Q: What surface of the target does this antibody Fv cover?

A: It covers a mostly helical face of a DUF305 domain-containing protein from the Patescibacteria group, where hydrophobic side chains lie among polar and charged ones. All structures and outcomes here are computed predictions, not measurements.

Q: The target sequence is: MMGGSYTQTRDMDGYSGMHGAMNGMTMGLEGKTGDALDKAFLDGMIIHHEGAVEMAQTLLKGTKRPELIKLGNDIITAQTGEIQMMKDWRSNWFAQ

The starting design is: VH: QVQLVQSGAEVKKPGSSVKVSCKASGGDPNRLYIGWVRQAPGQGLEWVGSVFPGDGSANYARKFQGRVTITADKSSNIAYMELTSLRFEDTAVYYCARKVLILREGSGTLGSVVMDVWGQGTTVTVSS VL: QSALTQPPSASGSPGQSVTISCTGTYNDPRFRYFLSWYQQHAGKVPKLMIFEVSKRASGVPDRFSGSKSGNTASLTVSGLQAEDEADYYCSSDPGLSKPSVFGGGTKLTVL

Here is the predicted structure of the unmutated complex.
Amino acid sequence: MMGGSYTQTRDMDGYSGMHGAMNGMTMGLEGKTGDALDKAFLDGMIIHHEGAVEMAQTLLKGTKRPELIKLGNDIITAQTGEIQMMKDWRSNWFAQ
Amino acid sequence: QVQLVQSGAEVKKPGSSVKVSCKASGGDPNRLYIGWVRQAPGQGLEWVGSVFPGDGSANYARKFQGRVTITADKSSNIAYMELTSLRFEDTAVYYCARKVLILREGSGTLGSVVMDVWGQGTTVTVSS
Amino acid sequence: QSALTQPPSASGSPGQSVTISCTGTYNDPRFRYFLSWYQQHAGKVPKLMIFEVSKRASGVPDRFSGSKSGNTASLTVSGLQAEDEADYYCSSDPGLSKPSVFGGGTKLTVL
Repeated sequence: MMGGSYTQTRDMDGYSGMHGAMNGMTMGLEGKTGDALDKAFLDGMIIHHEGAVEMAQTLLKGTKRPELIKLGNDIITAQTGEIQMMKDWRSNWFAQ
Repeated sequence: QVQLVQSGAEVKKPGSSVKVSCKASGGDPNRLYIGWVRQAPGQGLEWVGSVFPGDGSANYARKFQGRVTITADKSSNIAYMELTSLRFEDTAVYYCARKVLILREGSGTLGSVVMDVWGQGTTVTVSS
Repeated sequence: QSALTQPPSASGSPGQSVTISCTGTYNDPRFRYFLSWYQQHAGKVPKLMIFEVSKRASGVPDRFSGSKSGNTASLTVSGLQAEDEADYYCSSDPGLSKPSVFGGGTKLTVL
């Protein structure tokens, strides 16, 4: 939404639409402490990593640039490993 | 499909060098990753290093750092492994193999790196 | 120097099952999710059998299965056949631009 509404939400410092998107990206961590914070971080970061892997897969299907091919492959292997690590921590630290 | 064909056997003296070639037929050179693995007589598989022909970047096992150079000629689709200052313990079969990332579809996608296509091997014998 | 440890040998009679272990130190937990198995007949090149711990490569019979428990992966060959006599290597590969790691290998003998 580039026009007036995106410009209106240009207050990236506090945009209502951008704030909603940024809150989604920050995984709703504001105000949480202790176990609630750690769980929310892991759950949200897993979702963000899964999205990054999906974007890299899409990139790799179409790109012909060696630089992006290497980057896409590196993203997938590193972040897939991190996803499993975070899932293990999530399961081991929190029963629910 | 990708096939890998390596150069012929080599007999070398200690202190000399060997350069083994690995020609890939098929595949896009900009997407091909080539790894090098050796196997001494009666021994297991040992990682030597790899190259990404797309940008020429390479990595080497620490044991071989300073003695190995792995390169690729994208136009000919040939990768090379050169090992210098040869010793008797460098006697081995040297394999090239394609490294690929296998991705599963669906939720919980996990990327796995494997060597799915292997060259026939190049025997390098170091003897006086 | 291998971070992956295999028994040097295993054996079984035709029709039986045999299990080959692969135990690693997983300082980087990604290694336990990238675990694969290769078969190598004498004088032949290695062949990918199992990837991602338990997935069979194309054309591999379902009598070959992989599993893990903790830091130990296992390759099980059921309905053992003479042609299964080979060396078996576990391997872990954390990335296309990263070093691959191999176990020391297990010689499977079919009695």

How are residues named?

A: H: and L: mark the binder's heavy and light chains, and target residues have no prefix. Numbering is sequential along each chain.

Q: The first trial makes H:F52Y and H:L103A. H:F52 rests against P66, I69 and K70, and H:L103 against I76. What happens?

A: The variant ranks far lower than the start, with no reliable pose. An added hydroxyl may suit that largely nonpolar patch poorly, and alanine offers I76 less surface.

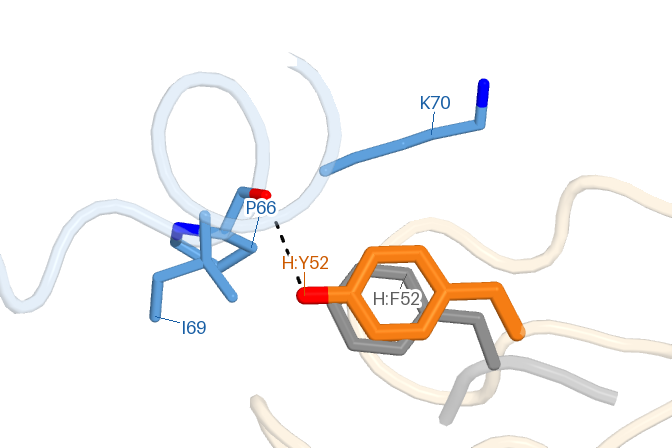
H:F52Y beside P66, I69 and K70, with the old side chain gray, the new one orange and target residues blue. Only one of the repeated predictions is pictured each time, with dashes for its possible hydrogen bonds; a bond that most other predictions lack is treated as absent in the text.

Q: What about H:F52P, at the same patch, with L:G95P, where glycine grazes T77?

A: It is a large predicted loss, and the placement is uncertain. Proline removes the aromatic ring and may distort either loop.

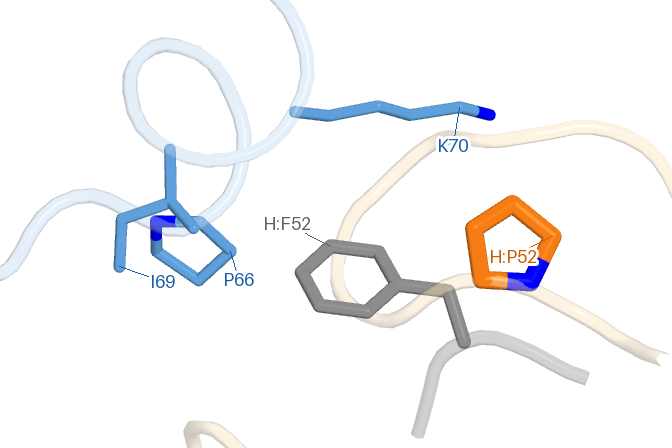
H:F52P overlaid on the earlier pose, near P66, I69 and K70.

Q: Next come H:L101G and H:L103I. Both leucines contact I76, and H:L101 also meets N73 and T77.

A: This ranks lower. The new contacts are unresolved, but glycine plausibly leaves a gap against the helix.

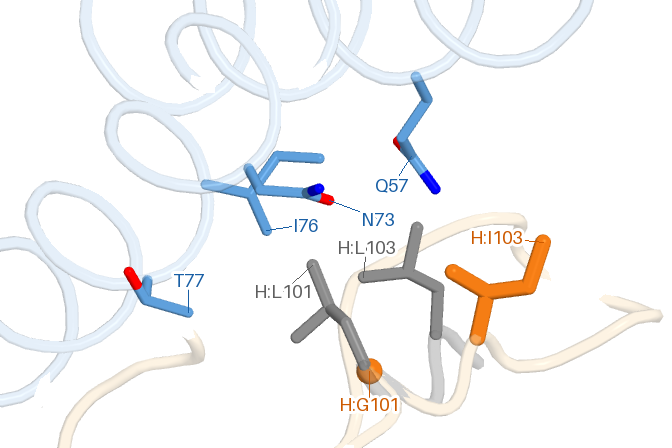
H:L101G and H:L103I overlaid on the earlier pose, near N73, I76 and T77.

Q: And H:R31L with H:Y33N? The arginine hydrogen-bonds to the backbone of L60 and T63 and contacts I69, while the tyrosine skims I69, K70 and N73.

A: The modelled interface deteriorates sharply, leaving no dependable pose. Leucine's side chain cannot donate those hydrogen bonds, which may contribute.

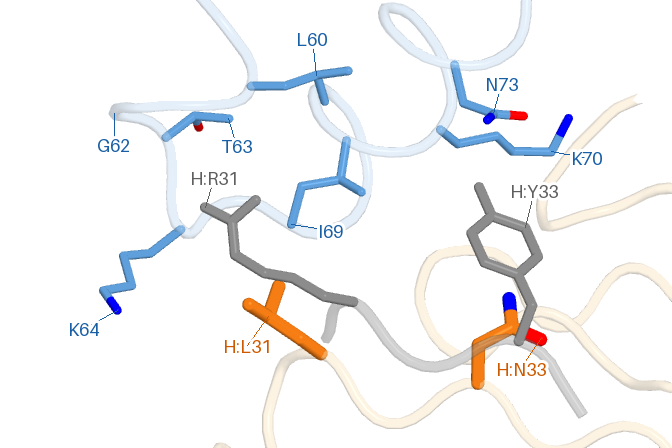
H:R31L and H:Y33N near L60, T63, I69 and N73.

Q: How do H:G54L, H:L101N and H:L110F fare? H:G54 brushes P66, H:L101 covers N73, I76 and T77, and H:L110 meets T80.

A: They rank far lower and cannot be placed reliably. Crowding from the larger residues or a polar amide beside I76 could be responsible.

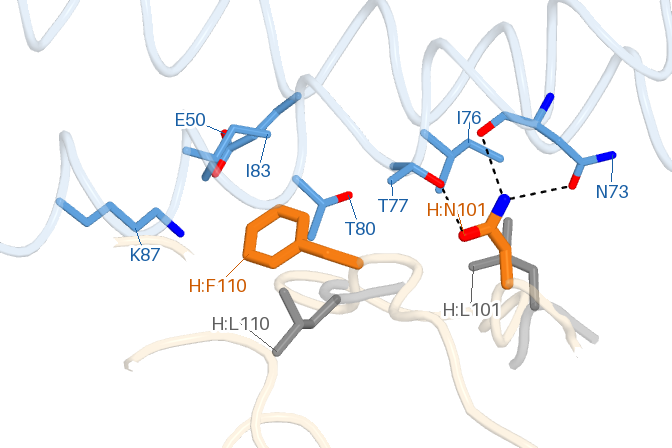
H:L101N and H:L110F near N73, I76, T77 and T80.

Q: H:Y33H and H:F52W change the rings beside I69 and K70, and H:L110V changes the leucine on T80. What follows?

A: A large predicted loss follows, without a trustworthy pose. Tryptophan may be too bulky or valine too short, though neither is tested alone.

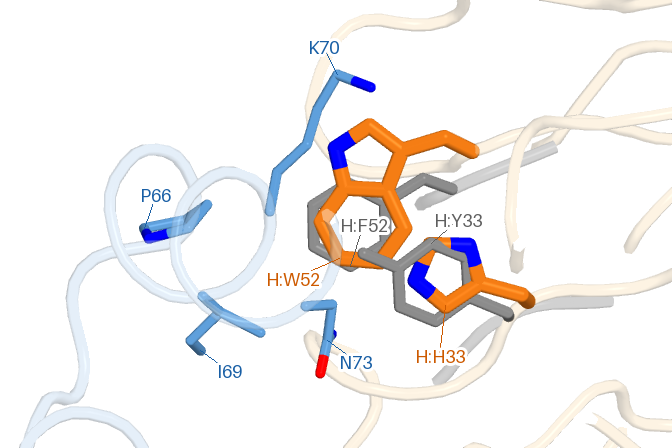
H:F52W and H:Y33H near P66, I69, K70 and N73.

Q: What of H:F52I, on the P66 patch, with L:P94I, where proline lightly touches T77?

A: The pair ranks far lower, with its contacts undetermined. Hydrophobicity alone may not replace a flat ring, or the light-chain loop may need its proline.

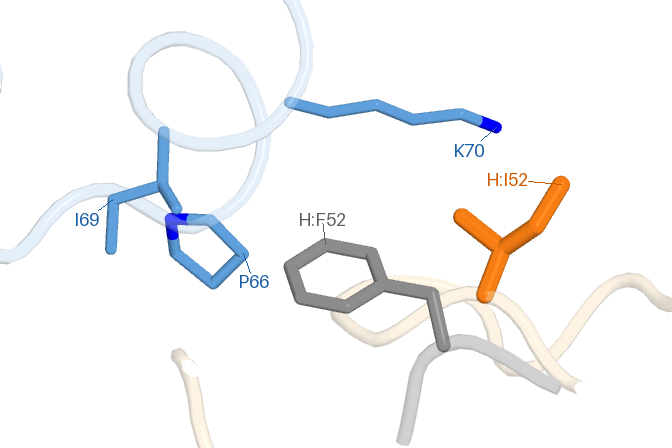
H:F52I overlaid on the earlier pose, near P66, I69 and K70.

Q: Then come H:V113P and L:R30N. The valine grazes T77, and the arginine lies against G81.

A: This ranks higher and becomes the running best, carrying both substitutions forward. H:P113 sits against T77, and L:N30 keeps the G81 contact. Elsewhere H:L110 reaches I83, L:Y33 meets M85 and L:E52 hydrogen-bonds to Q84, while H:N30 leaves P66. Proline may steady the long heavy-chain CDR3 loop, but the credit cannot be divided.

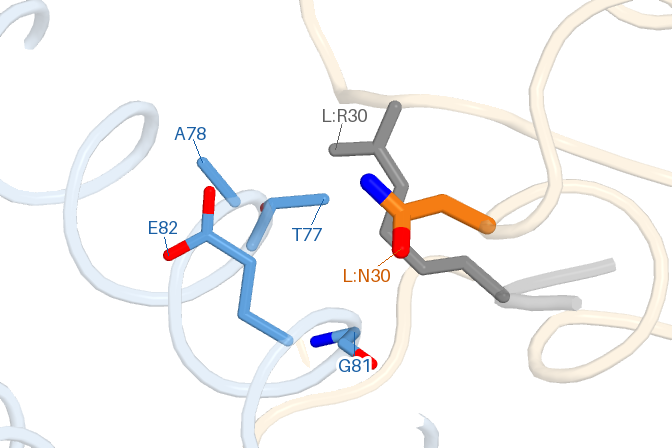
L:R30N near T77, A78, G81 and E82.

Q: On that design, what do H:F52W, H:L110F and L:S97N do? H:F52 covers the P66 patch, H:L110 contacts T80 and I83, and L:S97 skims K70 and D74.

A: The modelled interface deteriorates greatly, and no clear pose emerges. The larger rings may overfill their sites.

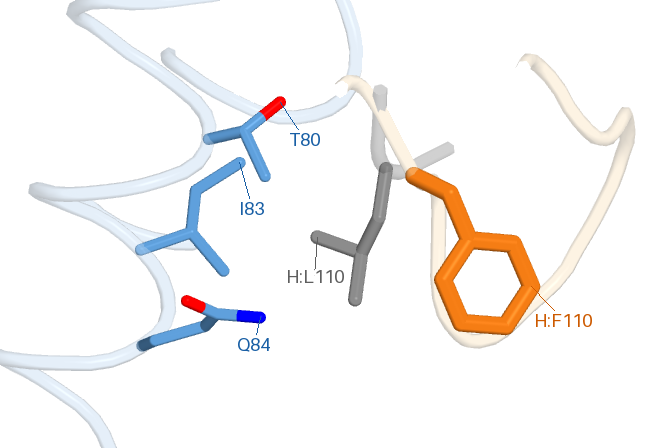
H:L110F near T80, I83 and Q84.

Q: And H:G54I with H:D55Y? The glycine brushes P66, and the aspartate forms a salt bridge with K70.

A: The predicted loss is large. The pose is uncertain, but tyrosine cannot supply the negative charge, and replacing glycine may strain the turn.

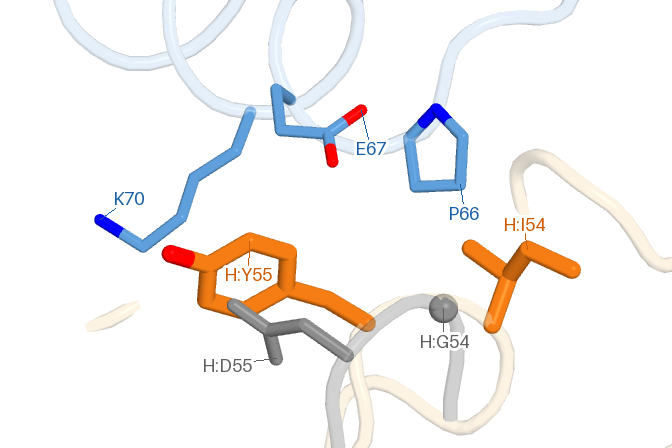
H:D55Y and H:G54I near P66, E67 and K70.

Q: Next are L:N30D, at the G81 contact, and L:S97R, where serine skims K70 and D74.

A: They rank far lower, with no reliable contacts to explain why. Repulsion is conceivable, between aspartate and nearby E82 or between arginine and K70.

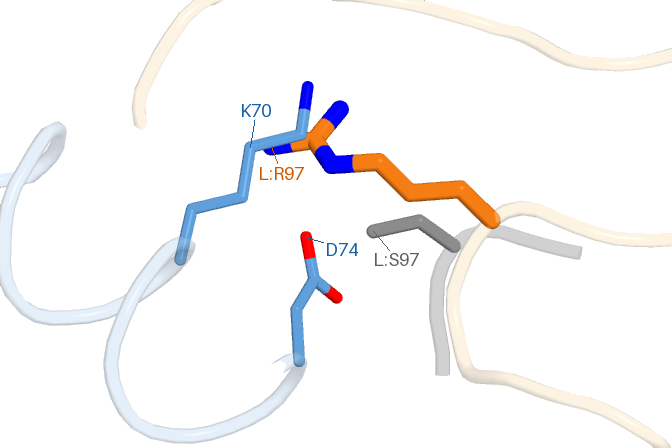
L:S97R overlaid on the earlier pose, near K70 and D74.

Q: What about L:N30R, L:D93W and L:K98T? Only the asparagine has a steady target contact, with G81.

A: The ranking is essentially unchanged, so the running best stays. L:R30 lies against G81, and the other two still make no steady contact. Hydrogen bonds appear from the L:P94 backbone to T77 and from L:S97 to D74, without evident net benefit.

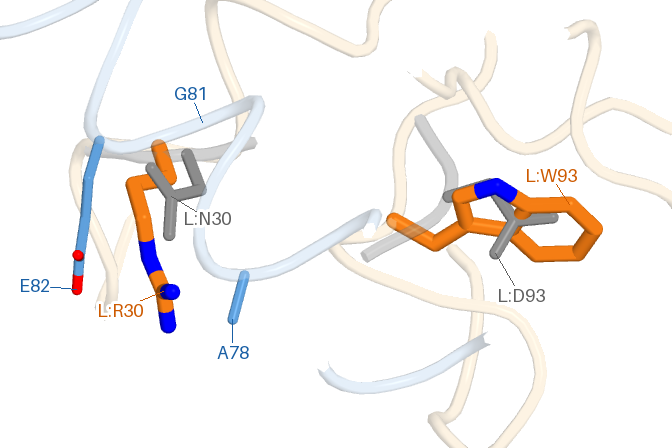
L:N30R and L:D93W with A78, G81 and E82.

Q: How about H:F52G with L:F34W? The first ring covers P66, I69 and K70, and the second T77, T80 and G81.

A: This brings a large predicted loss and no settled pose. Glycine gives up the ring's packing, and tryptophan may not fit so close to the helix.

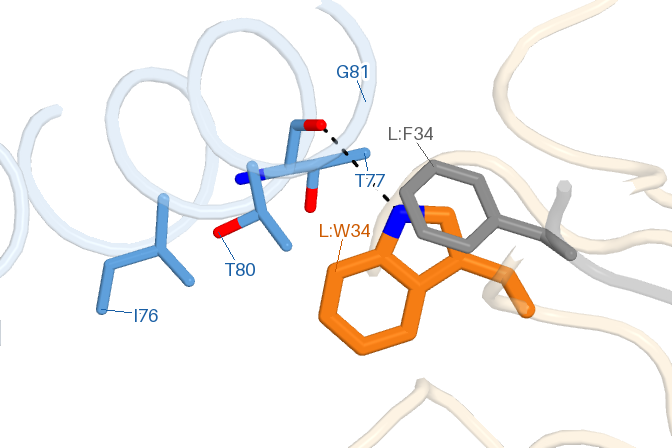
L:F34W near I76, T77, T80 and G81.

Q: Now take H:N30Q, H:S107Y and H:G111K. The asparagine grazes I69, the serine has no steady contact, and the glycine backbone hydrogen-bonds to T80.

A: The variant ranks far lower. H:Q30 only brushes P66 and I69, H:Y107 finds no steady partner, and H:K111 meets Q57 and I76 without the T80 bond. L:S97 gains a hydrogen bond to D74, but H:L103 loses Q57, H:L110 loses I83, and L:K68 loses its salt bridge with D88. Lysine may force the loop into another shape.

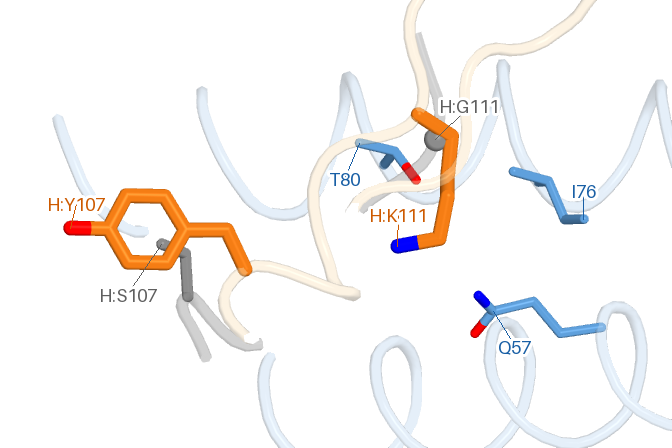
H:G111K and H:S107Y with Q57, I76 and T80.

Q: What happens with H:N30I and L:N30R? The heavy-chain asparagine grazes I69, and the light-chain one rests on G81.

A: The modelled interface improves, and both enter the running best. H:I30 nestles against K64 and I69, while L:R30 contacts G81, E82 and M85 and forms a salt bridge with E82. Nonpolar packing and charge pairing probably help, although this arginine lacks that bridge in earlier designs.

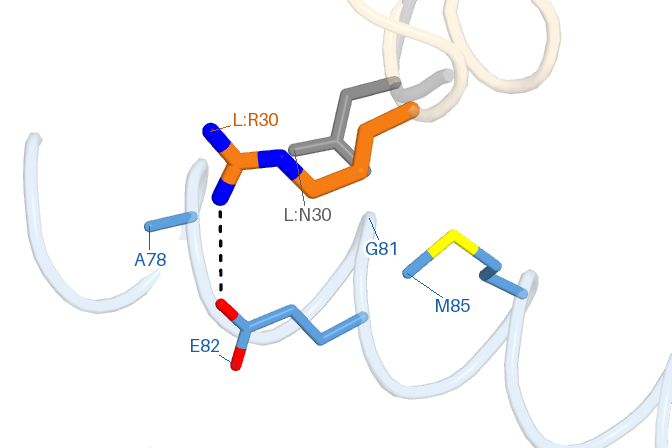
L:N30R near A78, G81, E82 and M85.

Q: And H:D55E with L:P29I? The aspartate pairs with K70, and the proline contacts M85.

A: That ranks lower. H:E55 only skims P66, E67 and K70, while L:I29 keeps M85. H:L101 gains T77, but H:S57 loses its hydrogen bond to K70, and L:R30 loses G81 and the E82 bridge. Holding K70 seems to depend on side-chain length as well as charge, though the proline change may also matter.

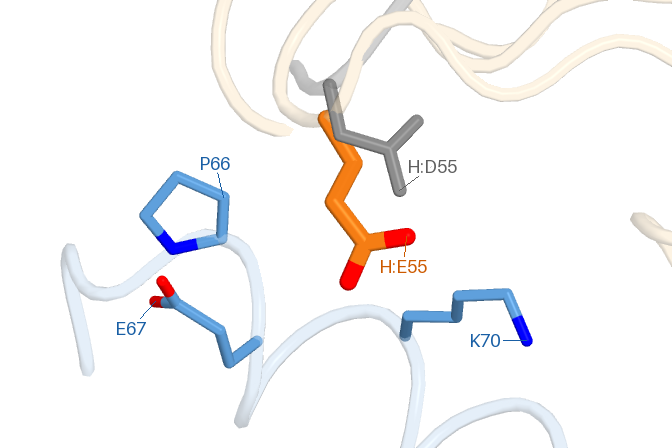
H:D55E near P66, E67 and K70.

Q: What do H:R104Y, H:T109I and L:E52S give? The arginine has no steady contact, the threonine skims E50, V53 and Q57, and the glutamate now only brushes T80 and Q84.

A: They give a predicted gain and join the running best. H:I109 presses against V53, H:Y104 grazes T80 and Q84, and L:S52 grazes Q84. The hydrophobic match with V53 is a plausible cause, but it is not isolated.

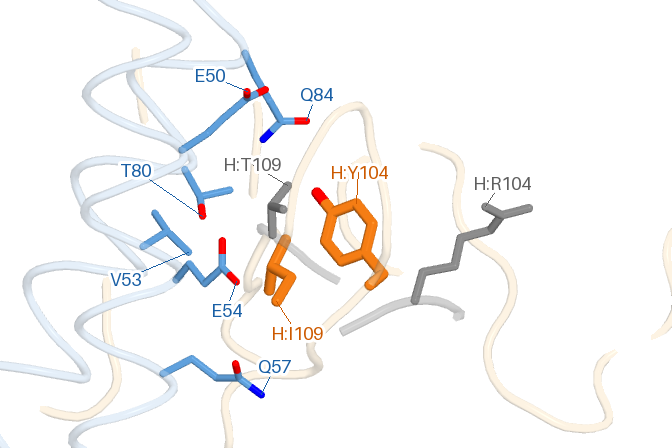
H:T109I and H:R104Y near V53, Q57, T80 and Q84.

Q: Which design is best overall?

A: It carries H:N30I, H:R104Y, H:T109I, H:V113P and L:E52S, with L:R30 restored. It ranks far higher than the start, and its interface is predicted with moderate confidence.

Its sequence is: VH: QVQLVQSGAEVKKPGSSVKVSCKASGGDPIRLYIGWVRQAPGQGLEWVGSVFPGDGSANYARKFQGRVTITADKSSNIAYMELTSLRFEDTAVYYCARKVLILYEGSGILGSPVMDVWGQGTTVTVSS VL: QSALTQPPSASGSPGQSVTISCTGTYNDPRFRYFLSWYQQHAGKVPKLMIFSVSKRASGVPDRFSGSKSGNTASLTVSGLQAEDEADYYCSSDPGLSKPSVFGGGTKLTVL

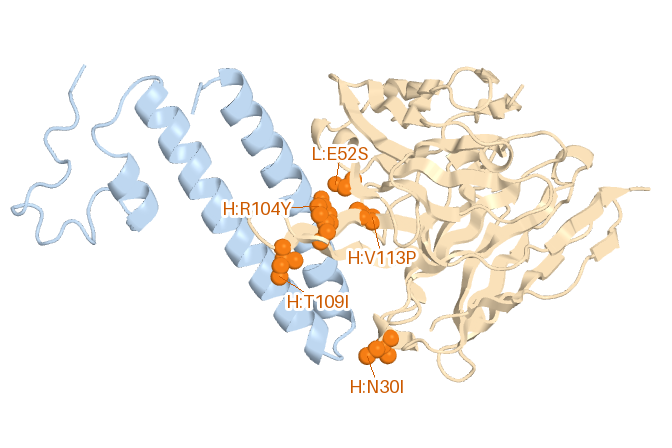
The final complex, with the target pale blue, the binder pale orange and side chains that differ from the start as orange spheres.

Q: What does this target want from a binder?

A: The predictions favor closely fitted nonpolar side chains along the helices: H:F52 on P66 and I69, H:L101 on I76, H:L110 on T80 and I83, and L:F34 over G81. The gains add H:I30 on I69, H:I109 on V53 and H:P113 on T77.

Around these, they favor polar partners with suitable reach: H:R31 for the backbone of L60 and T63, H:D55 and H:S57 for K70, L:R30 for E82, and L:Y33 and L:K68 for D88. H:G111 offers its backbone to T80.

They disfavor designs that replace H:F52, put glycine or asparagine at H:101, resize H:L110, lengthen H:D55, or add bulk at H:G54 or H:G111. Every trial combines substitutions, so each preference remains an inference.